# Side-chain changes in an antibody Fv modelled against Tubby C 2

The target was Tubby C 2, a protein from Staphylococcaceae, and the sequence used may represent one domain of it. The binding site lay mainly on the strands and loops near its N-terminus, a surface mixing acidic, basic and aromatic side chains.

Target sequence: MRHYYWELDKRHNKRNVYITDEADNRIGEVKLSNEAGFDEKNSYTFTFKDNDTYFLGLKKRRFKDMNVARYRMIFRGEKFKLRERKIHNIMNFRVDGIINETLYVFKENATGVVEMIKNNTIIGRITDDEIVLNDNAERYEISVLIMMYFMFKLYKREDIPLKKYL

Starting antibody Fv: VH: EVQLVESGGGLVQPGGSLRLSCAASGFTSGYRAFHWVRQAPGKGLEWVASIGTSGSTSSYADSVKGRFTISADTSKNTAYLQMNSLRAEDTAVYYCARLGAHNSDSGVSFYFDYWGQGTLVTVSS VL: DIQMTQSPSSLSASVGDRVTITCRASQSIGNYLAWYQQKPGSAPSLLIYSASSLLSGVPSRFSGSRSGTDFTLTISSLQPEDFATYYCQQRSLFTPFTFGQGTKVEIK

Residues were numbered sequentially along each chain, without a standard antibody scheme. All structures and changes in binding came from computation, and none was measured.

In the starting model, heavy-chain A33, H35 and L99 surrounded target D24, while heavy-chain S54 and S56 hydrogen-bonded to target E22. Light-chain R91 formed a salt bridge with target E7, and light-chain Y32 and L93 lay against target Y18 and R26. Each trial altered the best design so far and was compared with it.

## Trial 1: light-chain Y32A

With light-chain Y32A in CDR-L1, predicted affinity stayed about level. The tyrosine had rested against target Y18 and R26, whereas alanine made no lasting contact. Hydrogen bonds from heavy-chain S56 and T57 to target R2 also disappeared, as did the contact of heavy-chain F110 with target D9. These interactions apparently contributed little overall in this design. The starting design was retained.

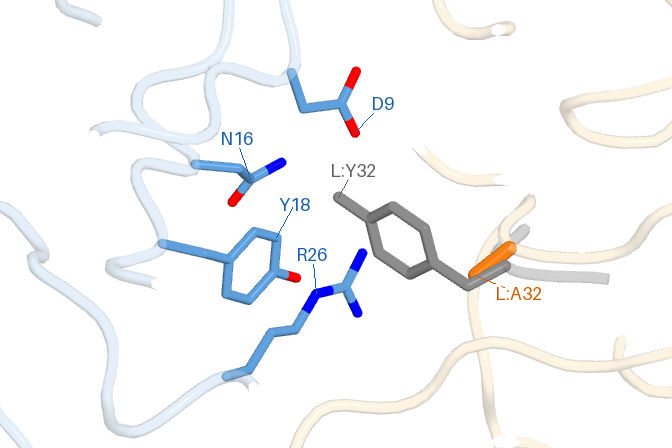
Light-chain Y32A near target D9, N16, Y18 and R26, with the old side chain in gray, the new one in orange and target residues in blue. Here and below, any dashes link polar atoms that lie close in one sampled model; some don't hold up in repeat predictions, and the text doesn't count them.

## Trial 2: heavy-chain I51K and S56R

Heavy-chain I51K and S56R, both in CDR-H2, ranked far worse. I51 had only grazed target E22 and A23, while S56 had hydrogen-bonded to target E22 and, through its backbone, to target R2. The variant could not be placed reliably on the target. Long, positive side chains may have crowded the loop or been repelled by target R2, despite the acidic E22 nearby. Their separate effects were unknown, and neither was kept.

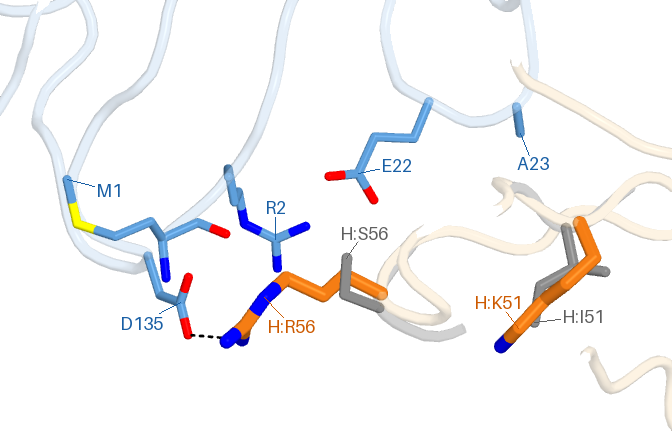
Heavy-chain I51K and S56R with target M1, R2, E22, A23 and D135.

## Trial 3: heavy-chain L99S

Predicted affinity fell sharply with heavy-chain L99S in CDR-H3. Leucine had packed against target D24, and with serine the modelled binding mode became uncertain. The small, polar side chain probably could not fill the space beside the aspartate. Leucine stayed.

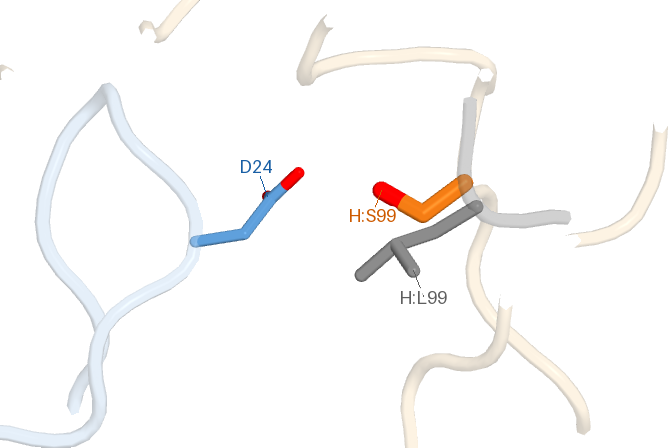
Heavy-chain L99S beside target D24, with the variant superimposed on the earlier design's pose.

## Trial 4: heavy-chain S56N and light-chain P96T

The combination of heavy-chain S56N and light-chain P96T was inferior by the score. Heavy-chain S56 had bonded to target R2 and E22, and light-chain P96 in CDR-L3 had made marginal contact with target N25. No dependable complex emerged. Asparagine may have fitted less well than the compact serine, or losing proline may have loosened CDR-L3. Both changes were dropped.

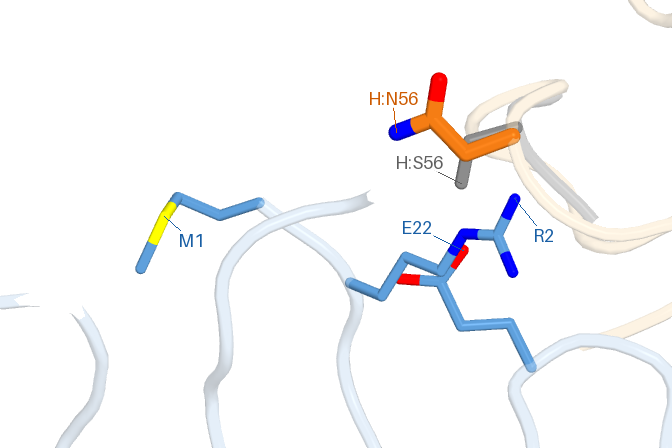
Heavy-chain S56N near target M1, R2 and E22.

## Trial 5: heavy-chain A101P and H102R

Heavy-chain A101P and H102R in CDR-H3 ranked better. Neither original residue had held a steady contact with the target, nor did the new proline. Arginine, however, lay against target Y5 and formed a salt bridge with target D24, a role suited to its long reach and flat, charged tip.

Heavy-chain R32 left target Y5 and also paired with target D24. New hydrogen bonds joined the heavy-chain A33 backbone to target D24, and heavy-chain N103 to the backbone of target W6. Proline may have helped by stiffening the loop, but neither change was tested alone. Both were carried forward.

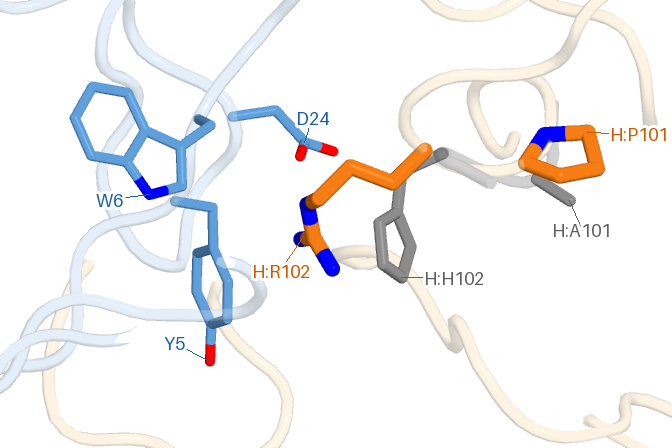
Heavy-chain A101P and H102R with target Y5, W6 and D24.

## Trial 6: heavy-chain A33N and light-chain S92A

Heavy-chain A33N with light-chain S92A produced a large fall in predicted affinity. Heavy-chain A33 in CDR-H1 had sat against target A23 and D24, bonding to the latter through its backbone. Light-chain S92 in CDR-L3 had made a backbone hydrogen bond to target R26. The variant's position on the target was unresolved. Since alanine could in principle preserve a backbone bond, crowding by the asparagine was a plausible but unproven cause. The pair was discarded.

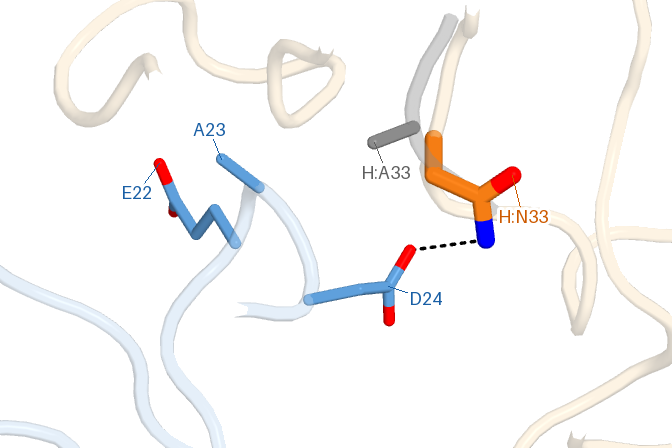
Heavy-chain A33N near target E22, A23 and D24.

## Trial 7: light-chain N31D

Light-chain N31D in CDR-L1 was superior by the score. Asparagine had only brushed target H12, whereas aspartate formed salt bridges with target R11 and K14. The two side chains are nearly the same size, so the gain probably came from placing a negative charge beside this basic loop. The variant became the best design so far.

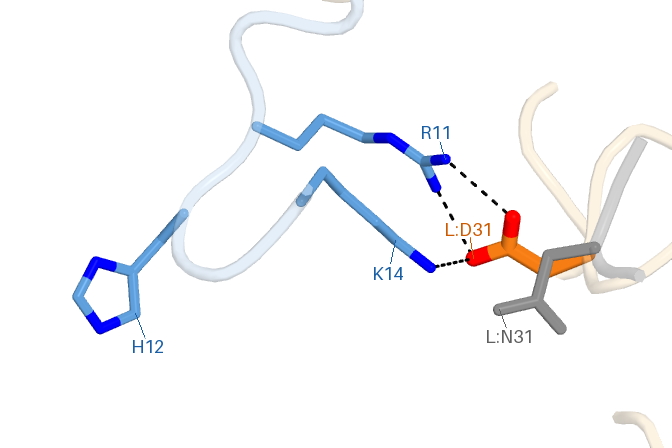
Light-chain N31D with target R11, H12 and K14.

## Trial 8: heavy-chain L99W and light-chain F94E

The variant carrying heavy-chain L99W and light-chain F94E ranked far worse. Heavy-chain L99 had adjoined target D24, while light-chain F94 in CDR-L3 had scarcely reached target K49. Modelling found no convincing arrangement of the complex. Tryptophan may have been too bulky beside target D24, or exchanging an aromatic ring for a charge may have disturbed CDR-L3. Neither change was retained.

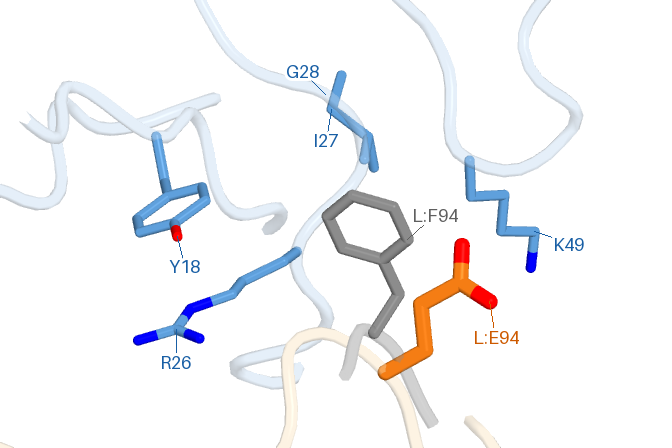
Light-chain F94E near target Y18, R26, I27, G28 and K49, with the variant superimposed on the earlier design's pose.

## Trial 9: heavy-chain S104W and light-chain L93Q

With heavy-chain S104W and light-chain L93Q, predicted affinity fell steeply. In the best design so far, heavy-chain S104 in CDR-H3 had only skimmed target K10, and light-chain L93 in CDR-L3 had lightly touched target R26. The variant had no reliable binding mode. Such slight contacts did not explain the loss, although added bulk or polarity could have altered either loop. Both original residues stayed.

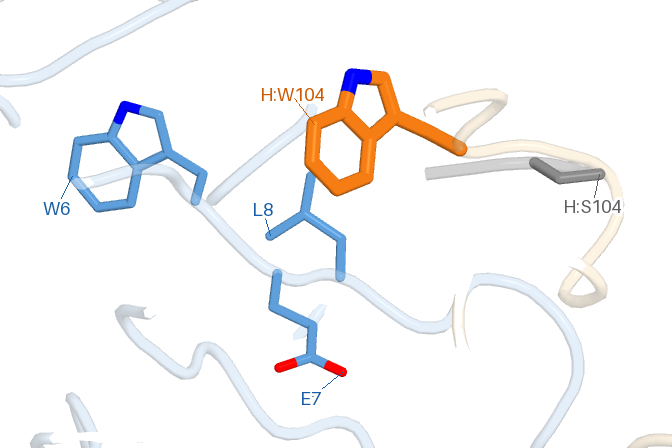
Heavy-chain S104W near target W6, E7 and L8.

## Trial 10: heavy-chain S50G

Heavy-chain S50G in CDR-H2 ranked worse. Serine and glycine alike made only glancing contact with target A23. Nearby, however, target D24 lost its hydrogen bond to the heavy-chain A33 backbone and its packing against heavy-chain H35. This suggested that serine helped support the residues around target D24, and it was kept.

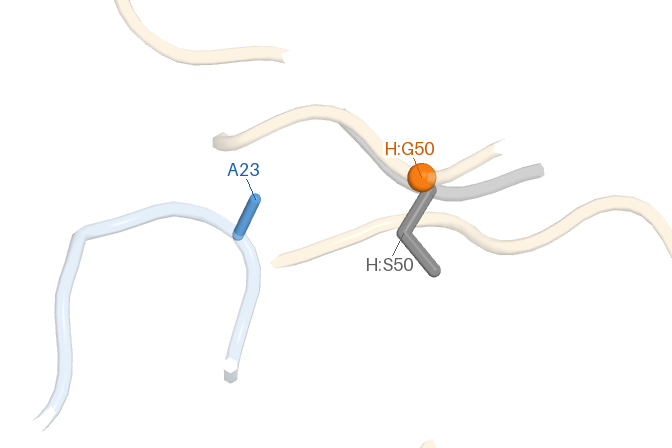
Heavy-chain S50G beside target A23.

## Trial 11: heavy-chain R102Y and light-chain D31S

Heavy-chain R102Y together with light-chain D31S was far inferior by the score. Tyrosine reproduced neither the arginine's packing on target Y5 nor its salt bridge with target D24, and serine lost the aspartate's salt bridges with target R11 and K14. Hydrogen bonds from heavy-chain A33 to target D24, and from heavy-chain N103 to the backbone of target W6 and L8, also vanished.

Heavy-chain R32 returned to target Y5 and the heavy-chain S106 backbone bonded to target R11, evidently without compensating. The result was consistent with both charges being useful, though it did not separate them. Both charged residues remained.

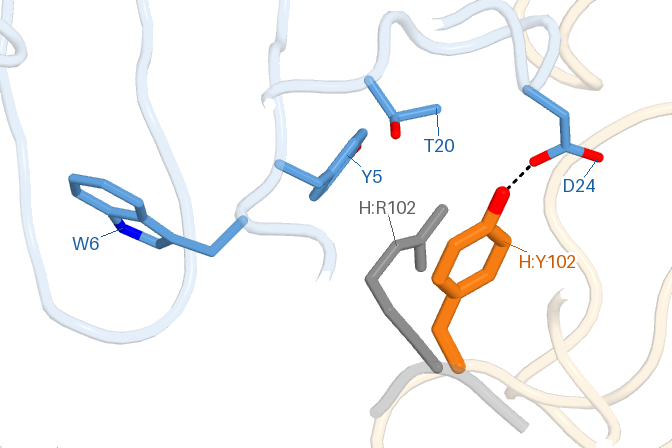
Heavy-chain R102Y with target Y5, W6, T20 and D24.

## Trial 12: heavy-chain D113L and light-chain G30D

Predicted affinity rose with heavy-chain D113L and light-chain G30D. Heavy-chain position 113 in CDR-H3 had no stable target contact before or after. In CDR-L1, glycine had made none either, but aspartate formed a salt bridge with target K14. Heavy-chain S50 gained a hydrogen bond to the backbone of target A23, while light-chain Y32 stopped packing against target D9. Extra negative charge beside the basic loop was the most direct explanation, although an indirect effect of the leucine remained possible. Both changes were carried forward.

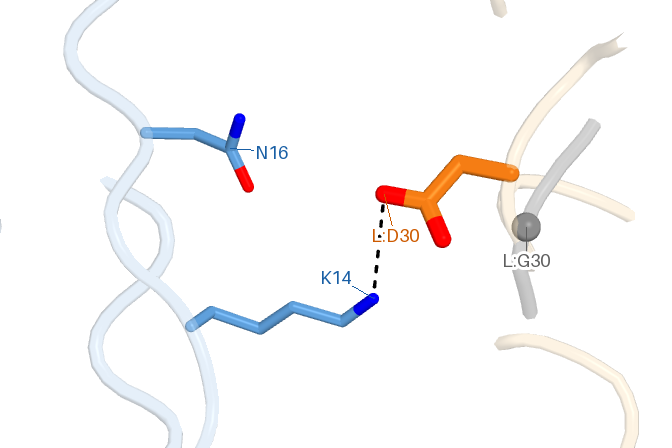
Light-chain G30D with target K14 and N16.

## Trial 13: heavy-chain L99T

Heavy-chain L99T ranked far worse. Threonine hardly reached target D24, against which leucine had packed. Hydrogen bonds were lost between heavy-chain A33, S50 and N103 and target D24, A23 and W6, respectively. New contacts of heavy-chain R32 with target Y5, heavy-chain S109 with target E7 and light-chain Y32 with target R26 did not offset the losses. Together with the serine and tryptophan variants, this suggested a need for a medium-sized nonpolar side chain. Leucine was retained.

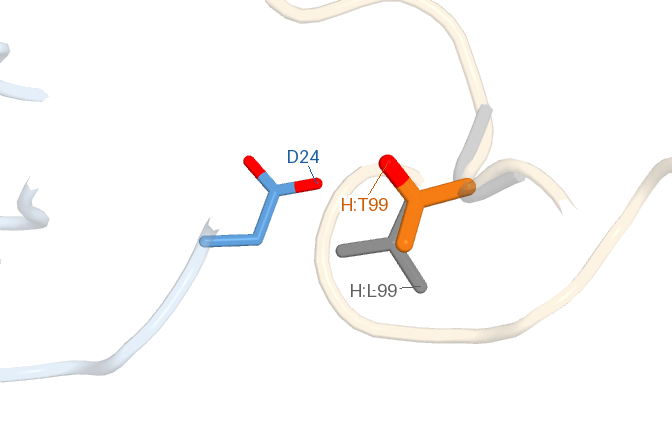
Heavy-chain L99T beside target D24.

## Trial 14: heavy-chain T57S and N103D

For heavy-chain T57S and N103D, predicted affinity fell. Threonine in CDR-H2 had packed against target D21, whereas serine only brushed target D21, E22 and A23. Asparagine in CDR-H3 had bonded to the backbone of target W6 and L8, rested on L8 and bonded through its own backbone to target K10. Aspartate kept none of this, perhaps because it cannot donate side-chain hydrogen bonds to backbone carbonyls. Heavy-chain R102 regained a salt bridge with target D24, which had lapsed in the best design so far. Either change could have caused the decline, and neither was kept.

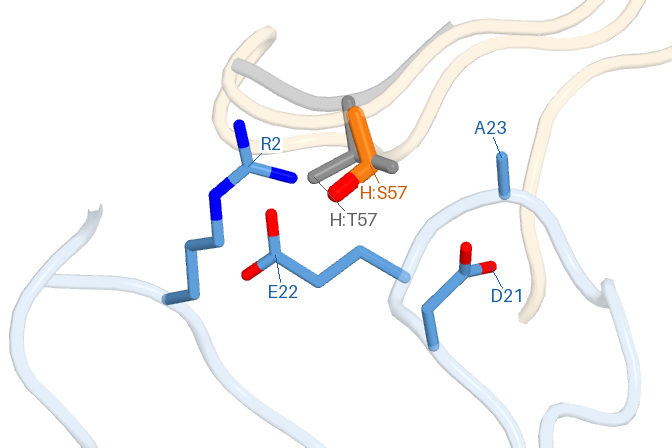
Heavy-chain T57S with target R2, D21, E22 and A23.

## The final design

The best design overall came from trial 12 and carried heavy-chain A101P, H102R and D113L with light-chain G30D and N31D. It ranked far better than the start, and its interface was predicted with confidence.

Final sequence: VH: EVQLVESGGGLVQPGGSLRLSCAASGFTSGYRAFHWVRQAPGKGLEWVASIGTSGSTSSYADSVKGRFTISADTSKNTAYLQMNSLRAEDTAVYYCARLGPRNSDSGVSFYFLYWGQGTLVTVSS VL: DIQMTQSPSSLSASVGDRVTITCRASQSIDDYLAWYQQKPGSAPSLLIYSASSLLSGVPSRFSGSRSGTDFTLTISSLQPEDFATYYCQQRSLFTPFTFGQGTKVEIK

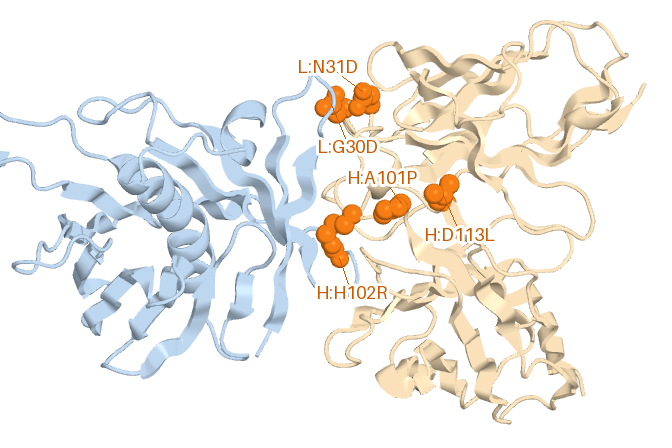
The whole final complex, with the target in pale blue, the binder in pale orange and side chains that differ from the start as orange spheres.

## What the predictions favored

The modelled interface centered on target D24, enclosed by heavy-chain R32, A33, H35 and L99. The predictions favored leucine at heavy-chain 99 and serine over glycine at heavy-chain 50. Evidence from paired changes also supported small residues at heavy-chain 33 and 56, the latter bonding to target E22.

Along the neighboring strands, the favored design placed heavy-chain R102 against target Y5 and hydrogen-bonded it to target T20. Heavy-chain N103 offered a neutral amide to the backbone of target W6 and L8. Light-chain R91, never varied, paired with target E7.

The basic target loop favored acidic partners. Light-chain D31 had the clearest support, pairing with target R11 and K14, while light-chain D30 met target K14 and the unchanged heavy-chain D105 met target K10. Light-chain Y32 hydrogen-bonded to target D9, N16 and Y18 in the final model, but had been dispensable in the starting design.

The predictions argued most clearly against small polar residues at heavy-chain 99. Less certainly, because the changes came in pairs, they disfavored long basic side chains in CDR-H2, tryptophan at heavy-chain 99 or 104, aspartate at heavy-chain 103, polar replacements at light-chain 93 or 94, and removal of the charges at heavy-chain 102 and light-chain 31.